A phenylalanine sits on a helix of the target, a PH domain-containing protein from Polaribacter, in a patch of aromatic side chains bordered by acidic ones. The binder is a nanobody, numbered sequentially along its chain. Nothing here is measured: structures and binding outcomes alike are computational predictions.

Target: MQVNIEQTENQIIQKRSLKEVNRWMLDLNEISQECNDIELENLERSNLSKEFSTIVENNRRIQNTLLEYRNVLNNPTECIDLECDLFFYKEHKKYRNLYIEHVDNFKSLKNKMS

Starting nanobody: QVQLVETGGGLVQAGGSLRLSCATSGFLFSFANLGWYRQAPGKERELVASISPPRRTKYADSVKGRFTISRDNAKNTISLEMNSLKPDDTAVYYCNIRYSFRGGKENWGQGTQVTVSS

Modelled complex:
Amino acid sequence: MQVNIEQTENQIIQKRSLKEVNRWMLDLNEISQECNDIELENLERSNLSKEFSTIVENNRRIQNTLLEYRNVLNNPTECIDLECDLFFYKEHKKYRNLYIEHVDNFKSLKNKMS
Amino acid sequence: QVQLVETGGGLVQAGGSLRLSCATSGFLFSFANLGWYRQAPGKERELVASISPPRRTKYADSVKGRFTISRDNAKNTISLEMNSLKPDDTAVYYCNIRYSFRGGKENWGQGTQVTVSS
């Protein structure tokens, strides 16, 4: 009974992780579009050109990273012990933190321009 | 482009020890399959040891109990600790990184010479 529940829980966690990454990819696409709409003159007047350039480059780097990580999630390794489960949990948390920090940086930039 | 650089080879007496290290420039390193291979003159390249995520290891029968493969995901490095070395261990040792989620694409280091004298 509990052995079957543990395998089901790992499958649910991996499926949730994939859904989360797909959501992040959509959000990063939206950020990319918003960056295309920002006028360069406004950035220069606000002294934000370097911060903006860093955010654009980071957005592209994180998109590429998440695309590859999505491939990992689409090709799941069967976990048979706790160490394997903790490994995937910790790796996903790392990518979540990268995503969150980047989104927060973009939000901060937009607030400085308003 | 993943780059791999081996270090730690050299000349050693039979019964001695060496530690090989391989530095890699891989993103997603923690998900990679890593290995050490060797090629002696006139022979085909053979697997010595491999380590798959998170730390599942395999060894060639000829090195079991003498060699230990390890990975440091924080430093993007692979190591091979070689003990009780024999003249038959003389070869060029190569590190290898393979990503199964990228169609099994492989990258190899330049190799480092290990010579075990009797």
């Amino acid at each position: 009974m509990q052995v079957n529940i543990e395998q089901t829980e790992n499958q649910i966690i991996q499926k949730r992780s994939l859904k989360e990454v797909n959501r992040w990819m959509l959000d990063l696409n939206e950020i990319s579009q918003e960056c295309n709409d920002i006028e360069l003159e406004n950035l220069e007047r606000s002294n934000l050109s370097k911060e903006f350039s860093t955010i654009v480059e980071n957005n592209r780097r994180i998109q590429n990273t998440l695309l590859e990580y999505r491939n990992v999630l689409n090709n799941p390794t069967e976990c048979i012990d706790l160490e394997c489960d903790l490994f995937f949990y910790k790796e996903h948390k790392k990518y979540r933190n990268l995503y969150i920090e980047h989104v927060d940086n973009f939000k901060s930039l937009k607030n400085k321009m308003s | 482009q993943v780059q791999l650089v081996e270090t730690g080879g050299g000349l050693v007496q039979a019964g001695g020890s060496l530690r090989l290290s391989c530095a890699t420039s891989g993103f997603l390193f923690s998900f990679a399959n890593l290995g050490w291979y060797r090629q002696a003159p006139g022979k085909e390249r053979e697997l010595v040891a491999s380590i798959s995520p998170p730390r599942r290891t395999k060894y060639a029968d000829s090195v079991k109990g003498r060699f230990t493969i390890s990975r440091d995901n924080a430093k993007n490095t692979i190591s091979l600790e070689m003990n009780s070395l024999k003249p038959d261990d003389t070869a060029v040792y190569y590190c290898n990184i393979r990503y199964s989620f990228r169609g099994g694409k492989e990258n190899w280091g330049q190799g480092t010479q290990v010579t075990v004298s009797s």

That phenylalanine, target F87, meets binder S30 and F31 in CDR1 and P53 and P54 in CDR2, while CDR3 lies against target E68, N71 and V72. Each step modifies the template, the best design so far, and only an improvement replaces it.

The first step is R56K, and its computed effect on binding is flat. Neither arginine nor lysine holds a steady contact from this CDR2 position, so the swap keeps the charge and has little to disturb. R56 stays.

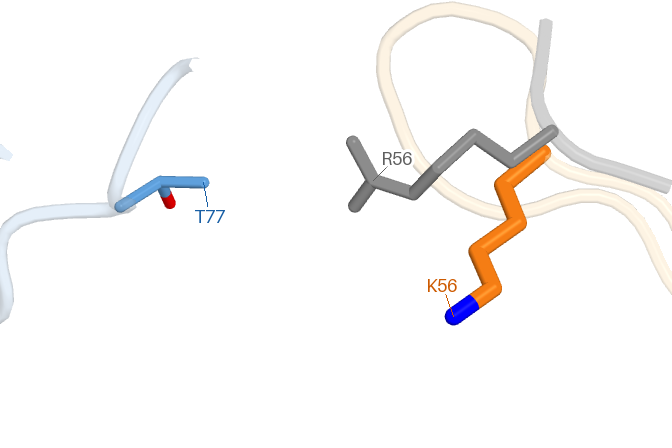
R56K near target T77, with the old side chain gray, the new one orange and the target blue. These views use one predicted model apiece and draw its polar contacts as dashes; the text goes by what most predictions agree on, which may be fewer bonds.

With F101V, the predicted interface is worse than the template's. The CDR3 phenylalanine rests on target N71 and V72, whereas the valine variant cannot be placed reliably. A short, branched side chain probably cannot cover the same stretch of helix.

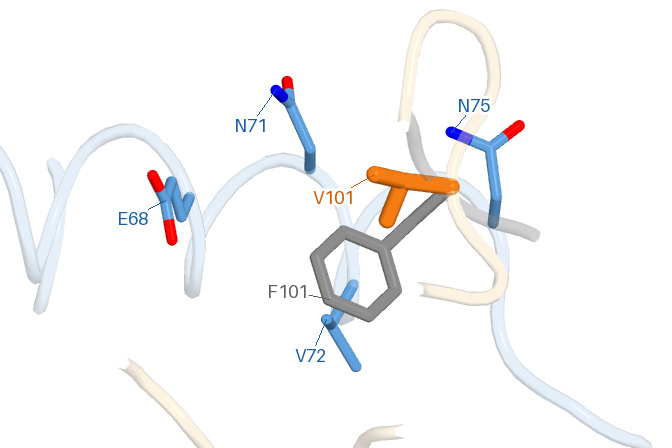
F101V beside target E68, N71, V72 and N75.

Against the template, F31Y+P54S ranks far lower for predicted binding. Binder F31 nestles among target Y69, V72, F87, F88, E91 and Y95, and binder P54 touches E83 and F87; the variant has no dependable pose. Burying a hydroxyl at 31 could be costly, as could losing the proline's ring, but the effects cannot be separated.

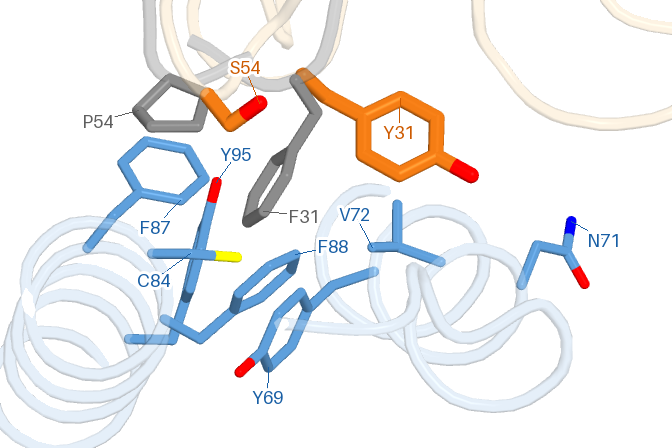
F31Y+P54S laid onto the earlier pose, among target residues including Y69, V72, F87 and F88.

For L28G+S30M, the computed outcome is strongly negative. In CDR1, L28 lies against target E68 and Y95, while S30 touches target F87 and hydrogen-bonds to E91. The variant's placement is uncertain. Glycine removes a nonpolar side chain and methionine replaces a small hydrogen-bond donor with bulk, so either could be responsible.

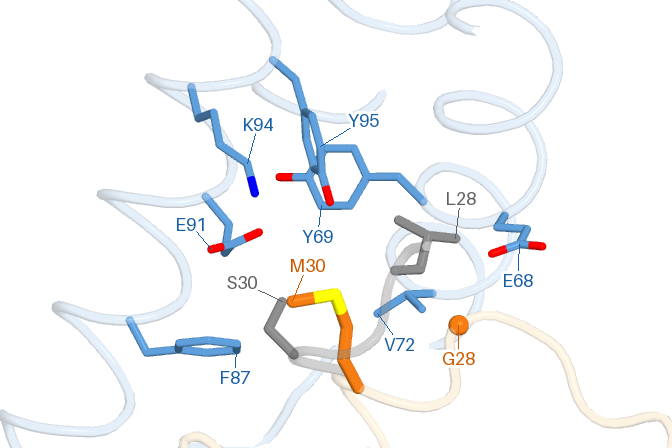
L28G+S30M with target residues including E68, F87, E91 and Y95.

R102V gives a modelled interface poorer than the template's. The CDR3 arginine forms a salt bridge with target E68, and with valine no convincing pose emerges. Lost charge is one possible cause; a branched, nonpolar group fitting badly at this polar edge is another.

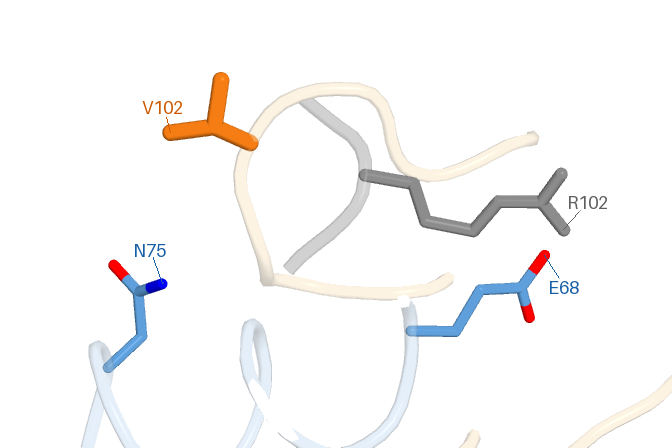
R102V laid onto the earlier pose, near target E68 and N75.

Compared with the template, P53F+F101Y ranks higher for predicted binding. Where binder P53 touches only target F87, F53 also reaches C79 and F88. Binder Y101 keeps the ring's contacts with target N71 and V72, adds N75 and hydrogen-bonds to E68. Broader packing and a partnered hydroxyl are both plausible gains, and the pair enters the template.

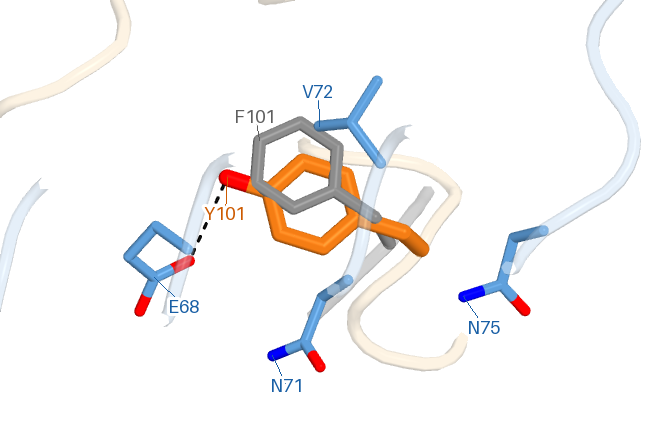
F101Y beside target E68, N71, V72 and N75.

S30R+Y101H computes as strongly negative for binding. Binder S30 sits against target F87, and binder Y101 spans E68, N71, V72 and N75; the variant finds no trustworthy pose. Arginine may crowd the aromatic patch, or the shorter histidine may miss E68.

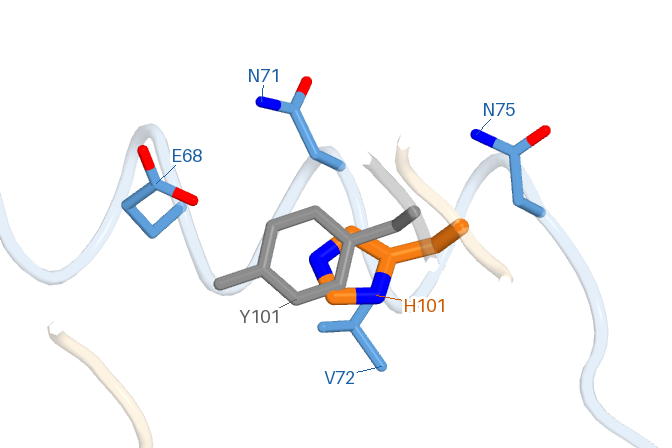
Y101H beside target E68, N71, V72 and N75.

The interface predicted for P54V+S100I is better than the template's. Binder V54 keeps the proline's contact with target F87 and adds C84, while I100 in CDR3 grazes target T77 and F88, where serine has no lasting partner. Binder F53 trades target C79 and F88 for C84, and Y101 leaves target N75. Added nonpolar surface may outweigh those losses. Both changes carry forward.

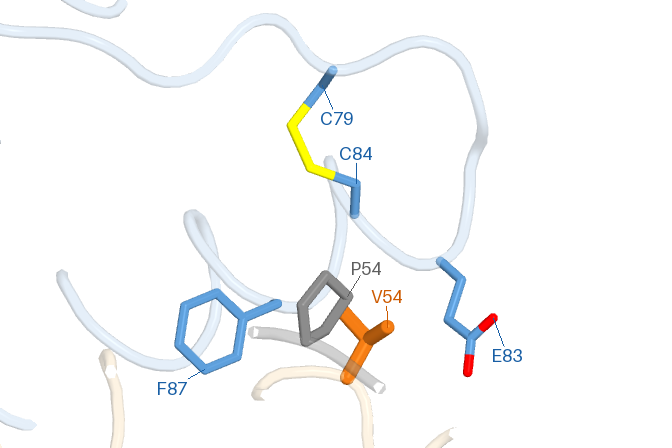
P54V with target C79, E83, C84 and F87.

R102G ranks about level with the template in predicted binding. Glycine gives up the salt bridge to target E68, and binder Y101 loses its hydrogen bond to the same residue. The bridge therefore seems dispensable here, suggesting that valine's earlier trouble involves its shape or nonpolar character. The template keeps R102.

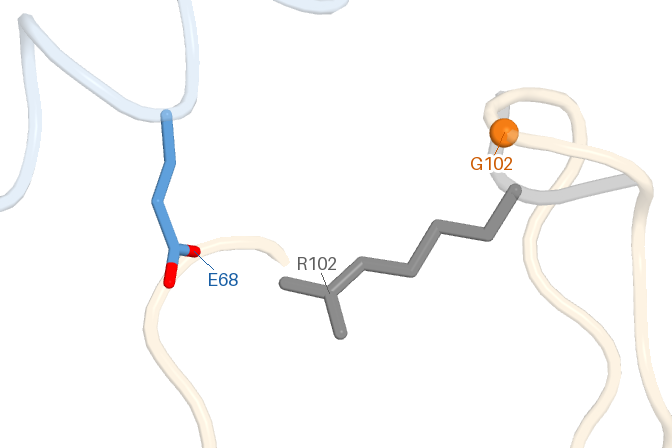
R102G beside target E68.

The computed effect of R55G is positive for binding. Although R55 pairs with target E83 in the starting design, by now it has no stable partner, and neither does glycine. Binder F53 regains target F88, while L28 loses target Y95 and S30 loses target F87 and E91. These contacts do not explain the gain, though glycine might let CDR2 settle more comfortably. G55 joins the template.

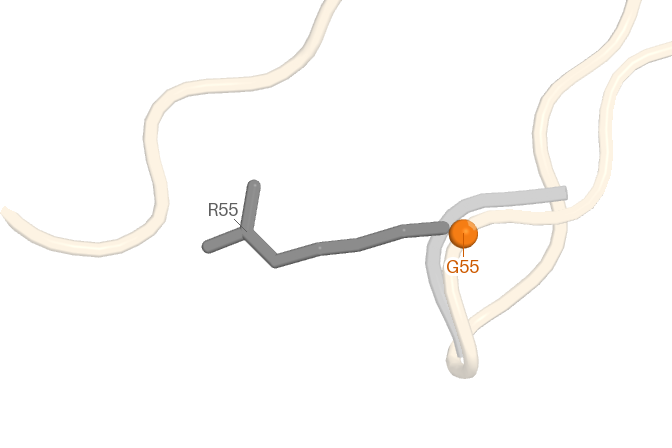
R55G, with no target residue close enough to draw.

With N33S+I100S, the modelled interface is far worse than the template's. Position 33 in CDR1 makes no persistent contact either way. Serine at 100 loses the light touch on target T77 and F88, and binder F27 comes off target E68. Such small losses hardly account for the drop, so altered loop shape may contribute.

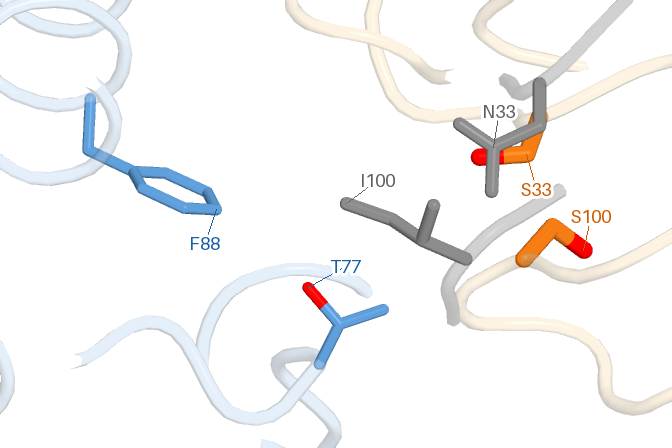
N33S+I100S with target T77 and F88.

Set against the template, V54F ranks lower for predicted binding. Binder V54 now lies on target E83 and F87; phenylalanine keeps both and adds C84. Binder S30 also gains target F87, and F53 gains target T77. More contact need not mean a better fit: a second large ring beside F53 may strain the loop.

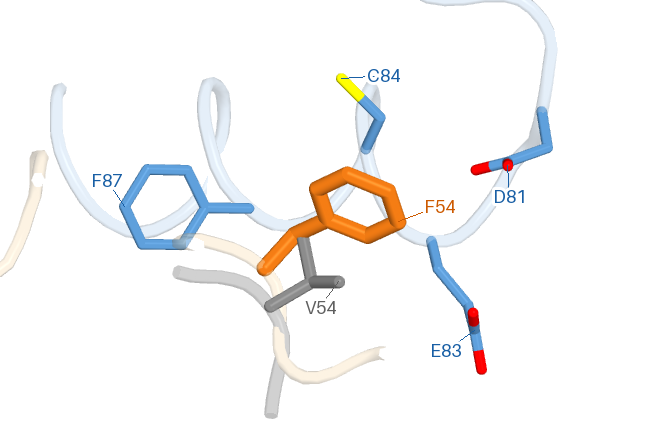
V54F with target D81, E83, C84 and F87.

F27N+R56F has a strongly negative computed outcome. In CDR1, N27 keeps the phenylalanine's contact with target E68 and adds a hydrogen bond, as binder Y101 loses its own. Binder R56 by now forms salt bridges with target D81 and E83, whereas F56 merely rests against E83. Binder S30 and R102 gain contacts, while F53 and V54 shed some. Removing a positive charge from an acidic patch is a plausible cost, though F27N may share the blame.

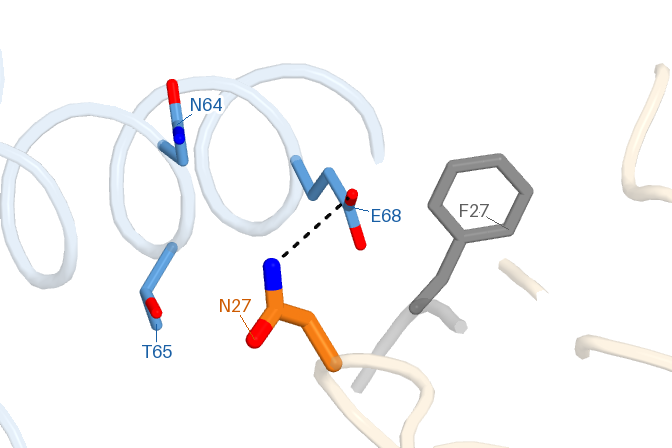
F27N near target N64, T65 and E68, with the old binder laid onto the new pose.

For L28M+F53A, the predicted interface falls below the template's. Methionine extends the leucine's contacts from target E68 and Y69 to V72 and Y95, but A53 keeps only target F87, losing C84 and F88. Binder Y101 also leaves target E68 and N71. Gains elsewhere, including a backbone hydrogen bond between binder I100 and target E78, apparently fail to repay the lost aromatic packing.

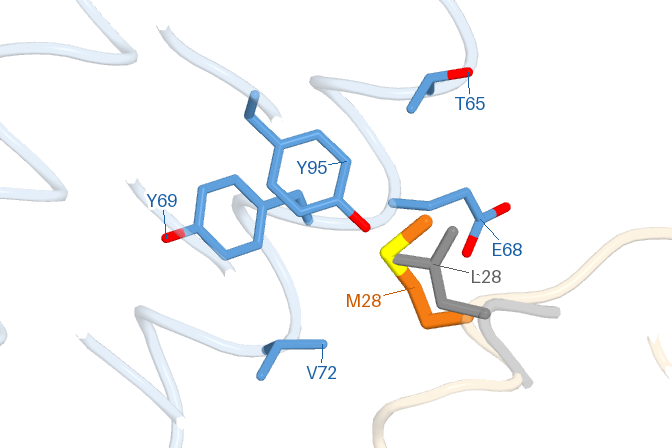
L28M among target T65, E68, Y69, V72 and Y95.

L28S+Y101I ranks far below the template for predicted binding. Serine only brushes target E68, where leucine covers E68 and Y69. Isoleucine touches target V72 and N75 but lacks the tyrosine's hold on E68 and N71. Binder R102 loses its salt bridge too, although F53 gains target C79. Together the changes seem to loosen both loops from the same helix.

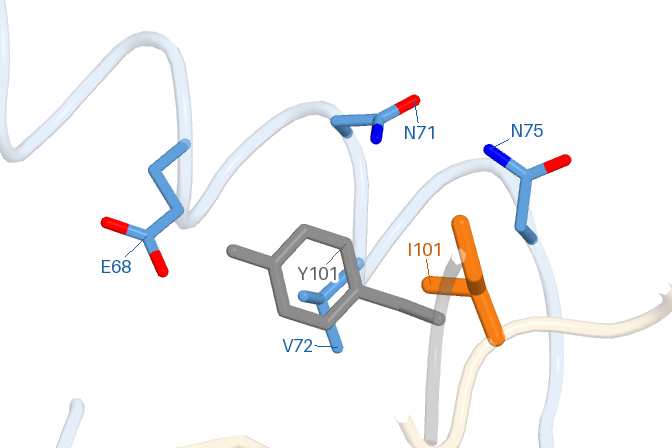
Y101I beside target E68, N71, V72 and N75.

Computed against the template, R102Y is strongly negative for binding. Tyrosine lies against target N75 instead of pairing with E68. Binder F27 and Y101 lose their packing on E68, and F53 leaves target F88, though S30 gains target F87. Since glycine is tolerated here, the ring probably hurts by unsettling its neighbours.

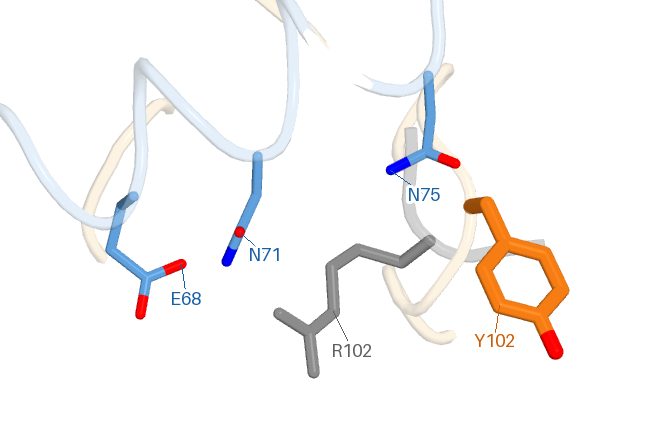
R102Y near target E68, N71 and N75.

The modelled interface for L28R+R56N is far worse than the template's. Binder L28 covers target E68 and Y69, and R56 pairs with target D81 and E83; the variant cannot be positioned with confidence. It puts a charge beside the aromatic patch and withdraws one from the acidic patch, and either could be damaging.

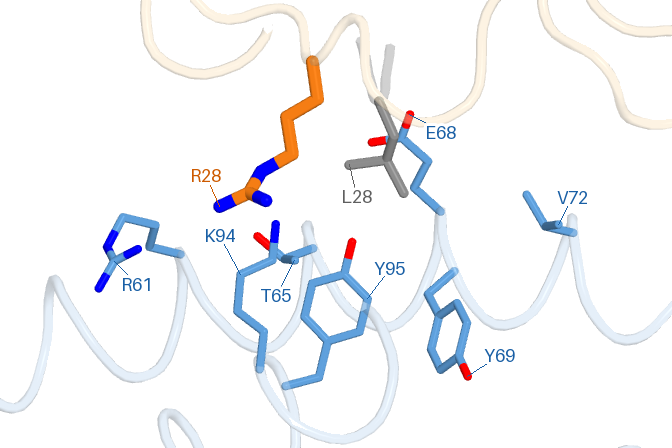
L28R among target residues including E68, Y69, K94 and Y95.

The best design overall carries P53F+P54V+R55G+S100I+F101Y. Its interface is modelled with confidence, and its predicted binding is far better than the starting nanobody's.

Final nanobody: QVQLVETGGGLVQAGGSLRLSCATSGFLFSFANLGWYRQAPGKERELVASISFVGRTKYADSVKGRFTISRDNAKNTISLEMNSLKPDDTAVYYCNIRYIYRGGKENWGQGTQVTVSS

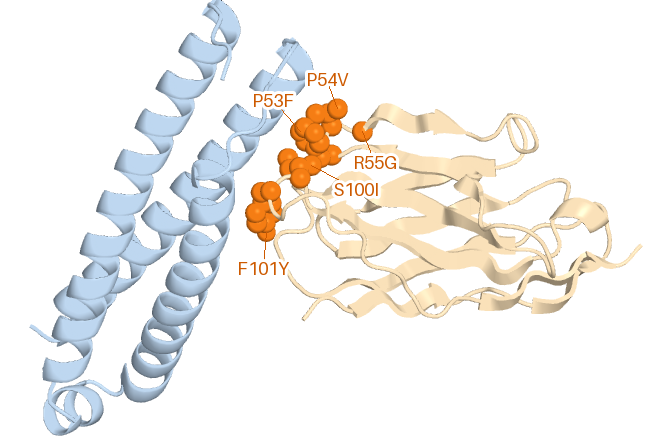
The final complex, target pale blue and binder pale orange, with side chains that differ from the start as orange spheres.

The predictions favor a binder that covers the target's aromatic patch with nonpolar side chains: F31 among target Y69, V72, F87, F88 and Y95, F53 over target C84, F87 and F88, and a modest valine at 54. Around target E68 they favor packing from binder F27 and L28 and a ring at 101, with tyrosine offering a hydrogen bond. Target D81 and E83 suit a positive residue at binder 56, and the preferred loops carry glycine at 55 and isoleucine at 100. Position 102 accepts arginine or glycine.

Single changes argue against phenylalanine at 54, valine at 101, and valine or tyrosine at 102. Paired changes, which assign blame less surely, caution against polar residues at 27, 28 or 31, bulk at 30, a small side chain at 53 and losing the charge at 56.